Client: The target is a TIR domain-containing protein from Micromonospora, possibly just one domain of it.

Target sequence: MAEETLWEDESAPVFFLSYAHKKNQVAAPRDTNQKVFQLFVDLSDHVVELLGLGPGRTAGFMDRMLDGGQVWTDDLAFAAGHCQVFIPLISTHYLNSAWCAREWDAFTRRQILTRPGADPSAGETPVIPVNWSLVERRQLPAAVSRRQMFTPTRLPPEIAPQYHEEGIYGLLSLGDTGKAAYDAVVWRLAQRIARAYRTHWVRAQVPTDVRQLRTTFEEGGHDVV

Starting minibinder: MDARRRFRNKQQFIDYVRENREEFDAAMERAVAVLEEEGIPPDEWRLNVGPVMEEHDLALGPLAGLNYAEVSIALEVYMEAKAAAR

Here is the predicted structure of the unmutated complex.
């Protein structure tokens, strides 16, 4: 009998935006970092509205330090261990990032339950891989390919194919030409985040030792400790 | 100033910024100066302050351990306080 409340730390972010950091300076590092942050801000604003979040609740977490460093901080560990929705921005860089693999492992090892009274679709989970820039399905590791990638629906018929080909990075890079598609896709993604939050609960589990987390997405061993 | 303080919510971070106004105001003035020099309109500063501070190595003192979202909040606190000082 589950009389126990599905406890949640309301100071934790609802979603965790996981993305590949541009570590070693490329010719246009500001543009790339700004695009991820623009998505984060847009999603956060939508999620606040869709969930009616109060001042005590943070909509999302994005790990981007001002000095560009990647450190497994207490704030990152808390967010990964308490967030209720995980949003990996899939690209070739993402799939090659040990840091992203750690974030993925930290979330996906947590217990996931359907909330009482919810009726999610088959394959619907709080892990929502997003096409940041296209990686062909054959090139996806099994850990990623067996999951349902975010696919926007109920949009004009040209938008989902454009999103599929360009990814969010491409839509943002197209400027005005991609803006309508970007806005529509991001709105649907925010709705998908809100739906995952309303239908699922993810048990808190804060990693205590980052060295125990996986550093690759390659299929291997077991997800069990 | 302990740049490694951990904040559990937006209000706790805002309180931290207000407790350390002198240092945050100085940092935001430097960042705003760069934003203005680059001709970035104020309604775009929320998205640009983090990248600008990163590119210009302005992440000093209390800012060293902050992320883009926190810096945007600090900017909002700065702008509200500046407007109220009229």
């Amino acid at each position: 009998m589950a009389e126990e409340t599905l406890w949640e730390d309301e100071s934790a972010p609802v979603f965790f935006l996981s993305y590949a950091h541009k570590k070693n300076q490329v010719a246009a590092p500001r543009d790339t970092n700004q695009k991820v942050f623009q998505l984060f801000v847009d999603l956060s604003d939508h999620v606040v509205e869709l969930l009616g979040l109060g001042p005590g609740r943070t909509a999302g977490f994005m790990d981007r330090m001002l000095d560009g460093g990647q450190v497994w901080t207490d704030d990152l560990a808390f967010a990964a261990g308490h967030c209720q929705v995980f949003i990996p921005l899939i690209s070739t860089h993402y799939l090659n990032s040990a840091w992203c693999a750690r974030e993925w492992d930290a979330f996906t090892r947590r217990q996931i339950l359907t909330r009482p009274g919810a009726d999610p679709s088959a394959g619907e989970t709080p892990v929502i891989p997003v096409n940041w820039s296209l990686v062909e399905r054959r090139q996806l590791p099994a850990a990623v390919s067996r999951r349902q990638m975010f696919t926007p629906t109920r949009l004009p018929p040209e938008i989902a194919p454009q999103y599929h080909e360009e990814g969010i990075y491409g839509l943002l890079s197209l400027g005005d030409t991609g803006k309508a598609a970007y806005d529509a896709v991001v709105w649907r993604l925010a709705q998908r985040i809100a739906r995952a939050y309303r239908t699922h609960w993810v048990r808190a589990q804060v990693p205590t030792d980052v060295r125990q987390l996986r550093t690759t997405f390659e299929e291997g061993g077991h997800d069990v400790v | 100033m302990d740049a490694r303080r951990r904040f559990r919510n937006k209000q706790q971070f805002i309180d931290y910024v207000r407790e350390n106004r002198e240092e945050f105001d100085a940092a935001m003035e430097r960042a705003v100066a760069v934003l203005e020099e680059e001709g970035i309109p104020p309604d775009e500063w929320r998205l640009n302050v983090g990248p600008v501070m990163e590119e210009h190595d302005l992440a000093l003192g209390p800012l060293a351990g902050l992320n883009y979202a926190e810096v945007s909040i600090a900017l909002e606190v700065y702008m509200e306080a500046k407007a109220a000082a009229r």

Consultant: Every structure and binding outcome here comes from prediction, and nothing has been measured.

Client: What happens with Arg8Lys and Glu38Lys together? The binder's Arg8 rests on target Phe78, and Glu38 forms a salt bridge with target Arg30.

Consultant: Computed binding is essentially unchanged, so the starting design remains the parent. Lys8 only grazes target Ser11, Lys38 finds no steady partner, and binder Arg5 gains a hydrogen bond to Ser11. Either the lost contacts matter little or that bond offsets them.

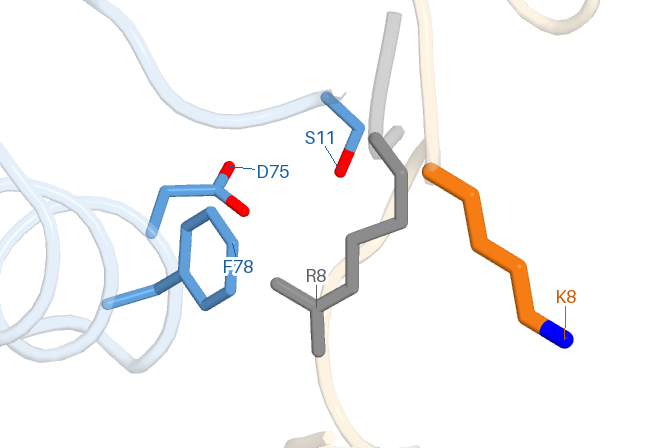
Arg8Lys near target Ser11, Asp75 and Phe78, with the old side chain gray, the new one orange and target residues blue. In every panel, a dashed line is a polar contact in that particular model; the text follows the consensus of the predictions, so the two can differ.

Client: And Glu54Asp? In the binder's second helix, Glu54 pairs with target Arg64 and packs against target Leu66.

Consultant: It is predicted to be tolerated, without displacing the parent. Asp54 keeps both contacts and adds a backbone hydrogen bond with target Asn24. The shorter acid evidently still reaches the arginine.

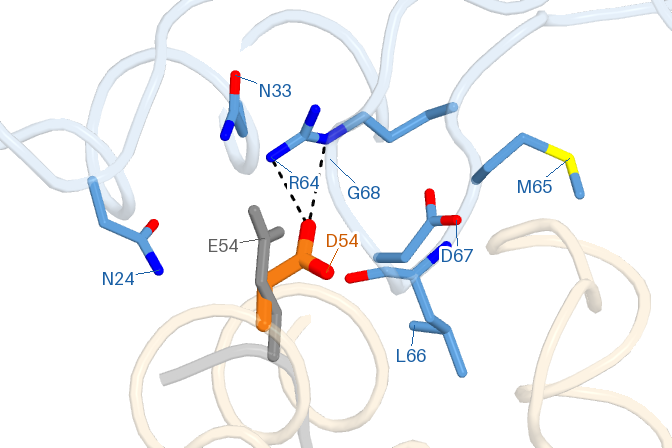
Glu54Asp with target Asn24, Arg64 and Leu66 among the residues drawn.

Client: How about Gly50Tyr with Leu66Phe? Binder Gly50, in the second helix, hardly meets target Leu66, while the binder's own Leu66, in a loop, hydrogen bonds to it backbone to backbone.

Consultant: Predicted affinity falls sharply, and no reliable binding arrangement emerges. Two aromatic rings may crowd this spot, though neither mutation can be blamed individually.

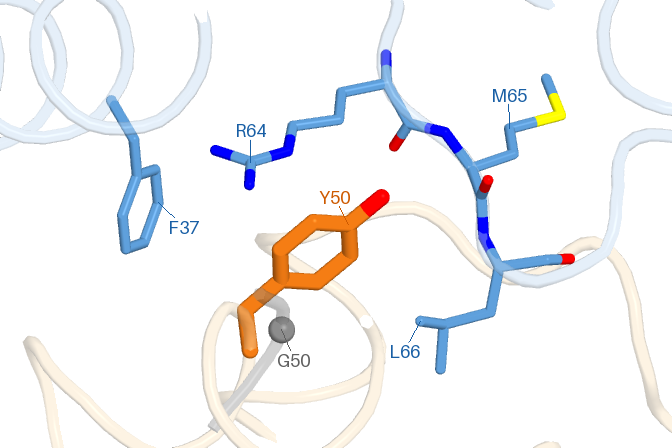
Gly50Tyr with target Phe37, Arg64, Met65 and Leu66.

Client: What about Asn48His? Asn48, also in the second helix, only brushes target Gln34.

Consultant: Computed binding goes up, and this variant becomes the parent. His48 packs against Gln34, plausibly because its ring offers a broader polar surface. Elsewhere, binder Arg5 engages target Ser11 and Asp75, and binder Met53 meets target Leu66, so the benefit may not be entirely local.

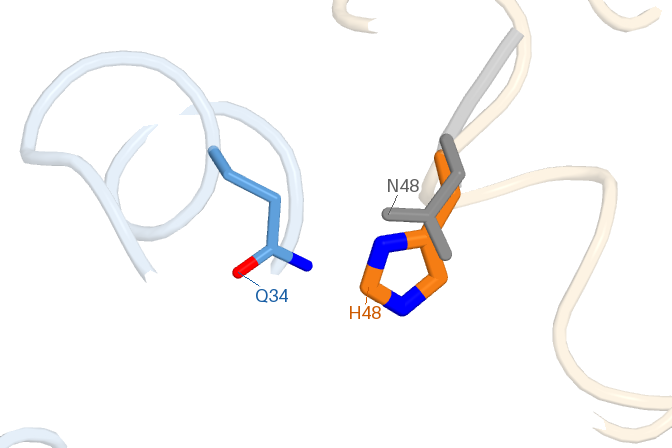
Asn48His beside target Gln34.

Client: What does Glu54Ser do, given the binder glutamate's salt bridge to target Arg64?

Consultant: Predicted affinity holds about level, and the parent stays. Ser54 gives up the bridge but packs on target Leu66 and hydrogen bonds to its backbone. Several other contacts come and go. An acid seems dispensable here when a small polar residue finds another partner.

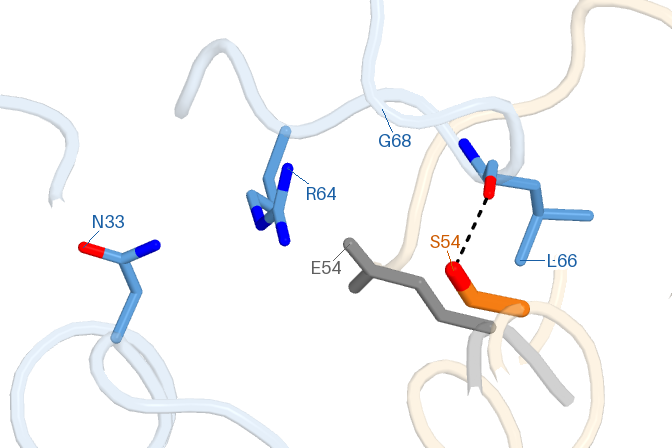
Glu54Ser with target Asn33, Arg64, Leu66 and Gly68.

Client: And Pro51His with Tyr68Ala? Binder Pro51 lies against target Gln34. Tyr68, in the third helix, contacts target Asn33, Phe37, Met62, Arg64 and Leu66, with a backbone hydrogen bond to Arg64.

Consultant: The pair is predicted to be severely damaging, leaving no trustworthy model of the complex. Removing such a well-surrounded aromatic ring is a likely cause, but the histidine could contribute too.

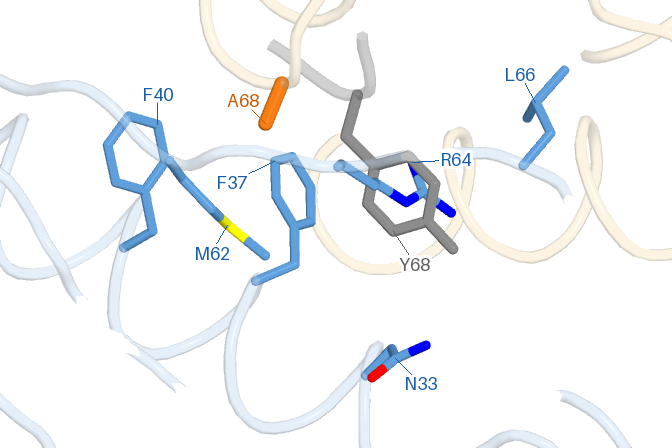
Tyr68Ala with target Asn33, Phe37, Phe40, Met62, Arg64 and Leu66.

Client: How does Arg5Gln fare? From the binder's N-terminal loop, Arg5 hydrogen bonds to target Ser11, including its backbone, and packs on Asp75 and Phe78.

Consultant: Computed binding goes down. Gln5 makes no lasting contact, and binder Arg8 loses its salt bridge to target Asp9. Arginine's reach and positive charge probably help hold this loop against an acidic part of the target.

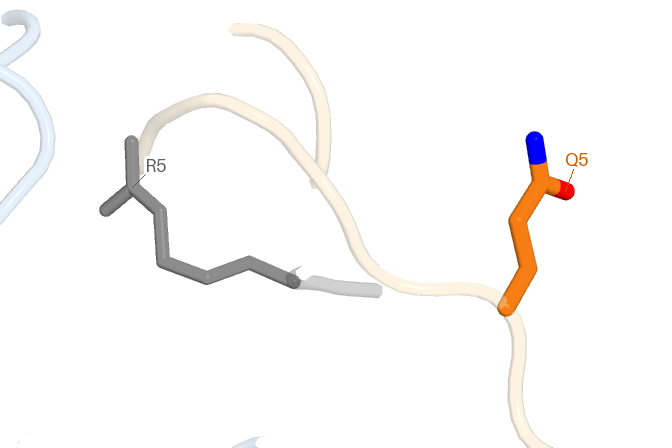
Arg5Gln, with the old binder overlaid on the new pose and no target residue near enough to draw.

Client: What of Ala3Thr plus Asn67Asp? Both are binder loop residues, Ala3 resting on target Phe78 and Asn67 skimming Met62, Arg64 and Met65.

Consultant: Predicted affinity falls. Thr3 sits against target Val206 instead, Asp67 packs on Met65, and binder Tyr68 gains a hydrogen bond to Arg64. However, binder Arg5 loses a hydrogen bond to Ser11. A disturbed N-terminal loop may outweigh the gains, although the two mutations cannot be separated.

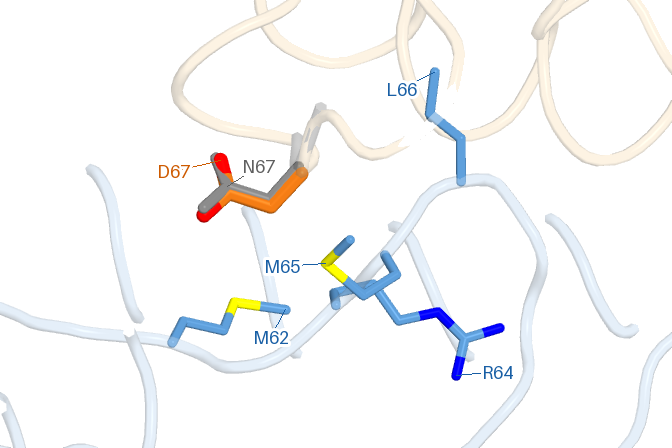
Asn67Asp with target Met62, Arg64, Met65 and Leu66.

Client: And Arg4Asn? That binder loop arginine makes only glancing contact with target Asp74.

Consultant: It is predicted to be tolerated, and the parent is retained. Asn4 packs against Asp74. With so little contact to begin with, the positive charge presumably contributes little.

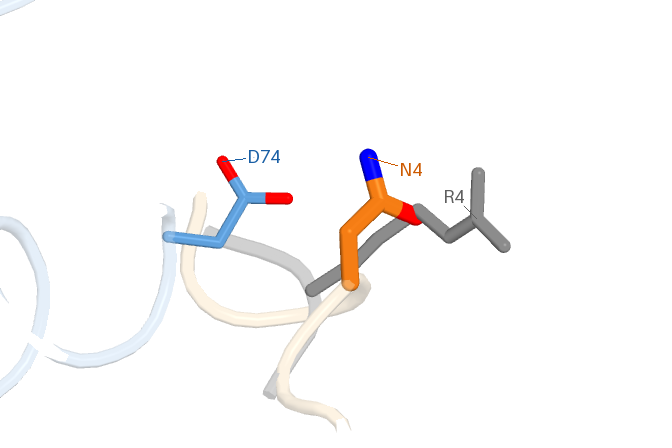
Arg4Asn beside target Asp74.

Client: What follows from Val71Asn? Val71, in the binder's third helix, packs against target Leu66.

Consultant: Computed binding goes down steeply, with no dependable docked structure. A polar amide is probably a poor partner for leucine, and burying it costs hydrogen bonds to water. It might also unsettle the binder's own packing.

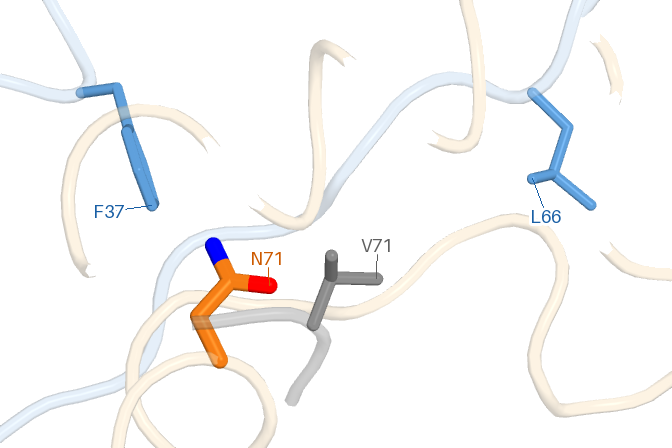
Val71Asn with target Phe37 and Leu66.

Client: How about Arg6Leu? This binder loop residue makes a backbone hydrogen bond with target Asp75.

Consultant: The mutation is predicted to be damaging. Leu6 packs on Asp74 and Asp75, and some packing appears elsewhere, but binder Arg5 loses contacts with target Ser11, Asp75 and Phe78. A hydrocarbon side chain likely suits these acids poorly and moves its neighbor out of place.

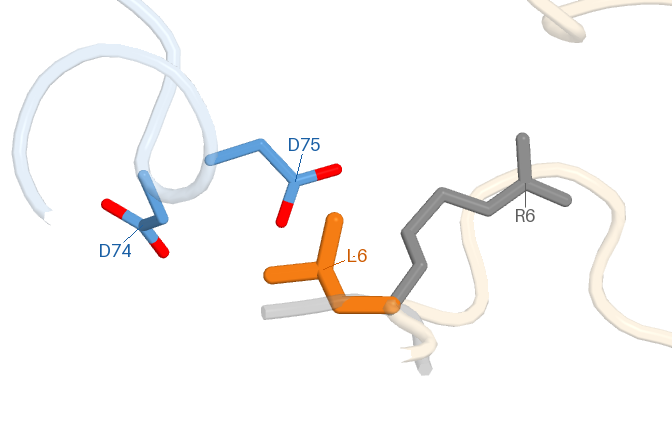
Arg6Leu beside target Asp74 and Asp75.

Client: And Glu54Lys with Ser72Thr? Binder Glu54 has its bridge to target Arg64, and Ser72, in the third helix, just brushes target Phe37.

Consultant: Predicted affinity falls a long way. Lys54 puts positive charge next to Arg64, while Thr72 remains marginal. Binder Arg5 also loses a bond to target Ser11, and Tyr68 leaves target Asn33. Since aspartate and serine are both accepted at 54, repulsion is a likelier explanation than the missing bridge, though threonine's share is unknown.

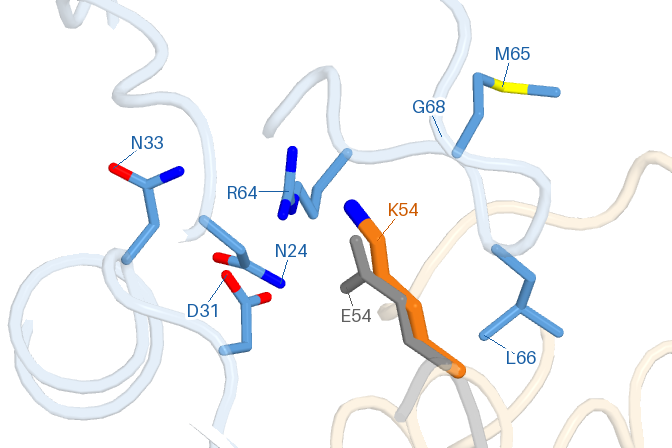
Glu54Lys with target Asn24, Asp31, Arg64 and Leu66 among the residues drawn.

Client: What does Ala69Gln do? Ala69, in the binder's third helix, scarcely reaches target Phe37 and Phe40.

Consultant: It is predicted to be advantageous and joins His48 in the new parent. Gln69 packs on Phe40 and hydrogen bonds to the backbone of target Gly60, although binder Arg8 loses its bridge to target Asp9. The longer side chain appears to span a gap while giving its amide a partner.

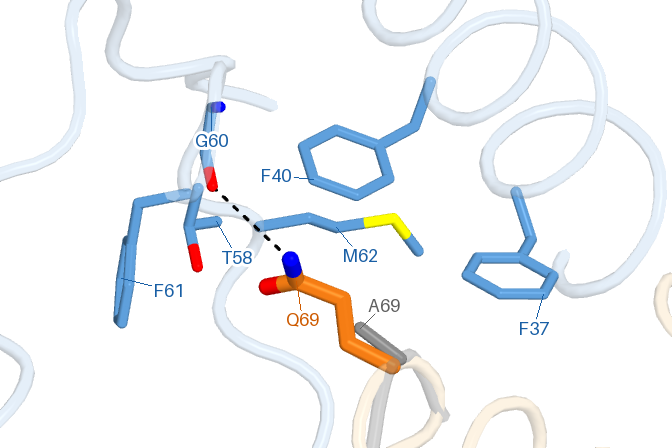
Ala69Gln with target Phe37, Phe40 and Gly60 among the residues drawn.

Client: What about Pro51Met with Leu66Arg? Binder Pro51 now touches target Arg30 and Gln34, and binder Leu66 has its backbone bond to target Leu66.

Consultant: Computed binding goes down. Arg66 preserves the backbone bond, but Met51 touches only Gln34, which binder His48 no longer packs against. Binder Arg6 gains a salt bridge to target Asp75, while Arg5 loosens its hold. Compact proline may fit this target helix better, but neither mutation is isolated.

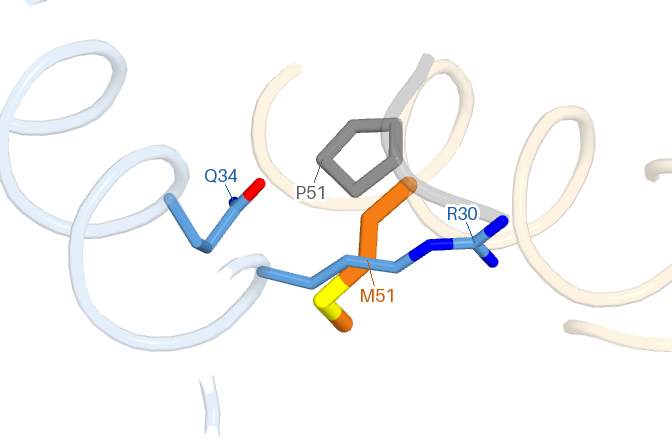
Pro51Met beside target Arg30 and Gln34.

Client: And Arg46Lys with Ala59Leu? Arg46, in the binder's second helix, forms a salt bridge with target Asp45, and Ala59, in a loop, rests on target Leu66.

Consultant: Predicted affinity rises, and both mutations enter the parent. The binder shifts on the target: Lys46 only grazes Phe37, while Leu59 packs against Arg64. Binder Leu66 moves its backbone bond from target Leu66 to Arg64, and binder Val52 meets target Arg30. Leucine may suit the hydrocarbon stretch of Arg64, but either mutation could drive the repositioning.

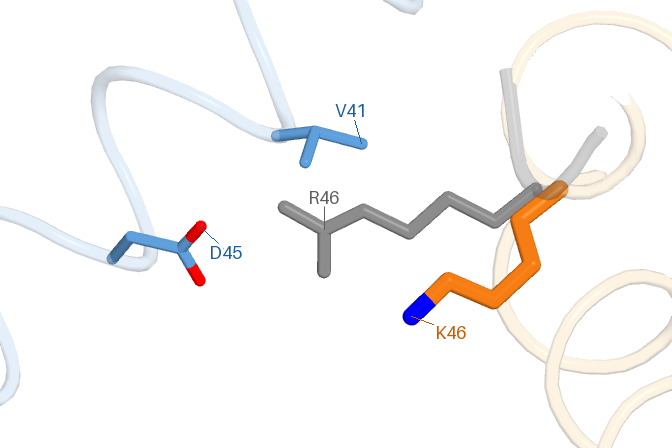
Arg46Lys with target Val41 and Asp45.

Client: How does Asn9His fare? Asn9, in the binder's N-terminal loop, sits against target Gly56.

Consultant: It is predicted to be damaging, so Asn9 stays. His9 is left barely in reach of Gly56. Perhaps the ring fits less well against this target loop, but the contacts reveal little more.

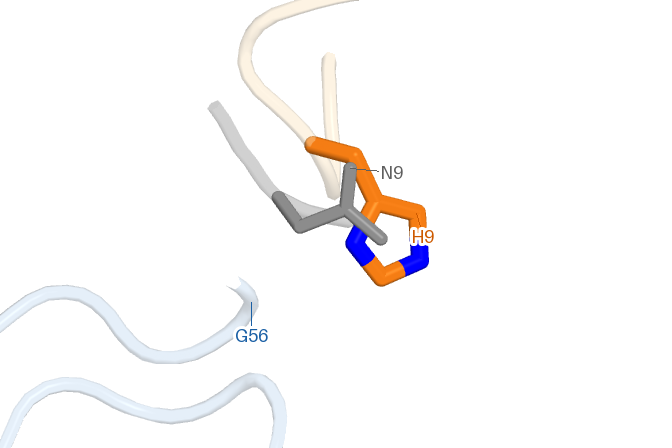
Asn9His beside target Gly56.

Client: Which design comes out best overall?

Consultant: The one carrying Arg46Lys, Asn48His, Ala59Leu and Ala69Gln. Its predicted binding is far stronger than the starting design's, and its interface is modelled with confidence.

Final sequence: MDARRRFRNKQQFIDYVRENREEFDAAMERAVAVLEEEGIPPDEWKLHVGPVMEEHDLLLGPLAGLNYQEVSIALEVYMEAKAAAR

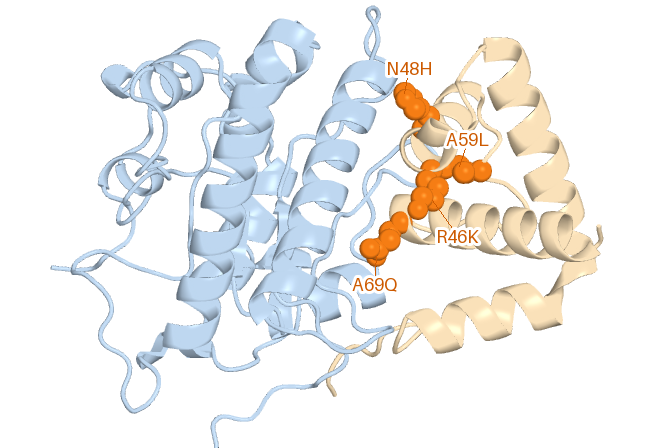
The final complex, with the target pale blue, the binder pale orange and side chains that differ from the start as orange spheres.

Client: So what does this target want from a binder?

Consultant: The predictions favor close packing around target Phe37, Met62, Arg64 and Leu66, with aromatic Tyr68 and nonpolar Val71 retained on the binder and Leu59 against Arg64. Beside these, they favor glutamine at binder position 69 to reach target Phe40, and histidine at 48 against target Gln34, with Pro51 nearby. Binder position 54 accepts an acid or serine. In the binder's N-terminal loop, the preferred residues are arginine at 5 and 6, near target Ser11, Asp75 and Phe78, and asparagine at 9, while position 4 is more forgiving.

They argue against asparagine at binder position 71 and changes that dislodge Arg5. On the weaker evidence of paired mutations, they also disfavor positive charge at 54, removing the ring at 68, and adding aromatic bulk at 50 and 66 together.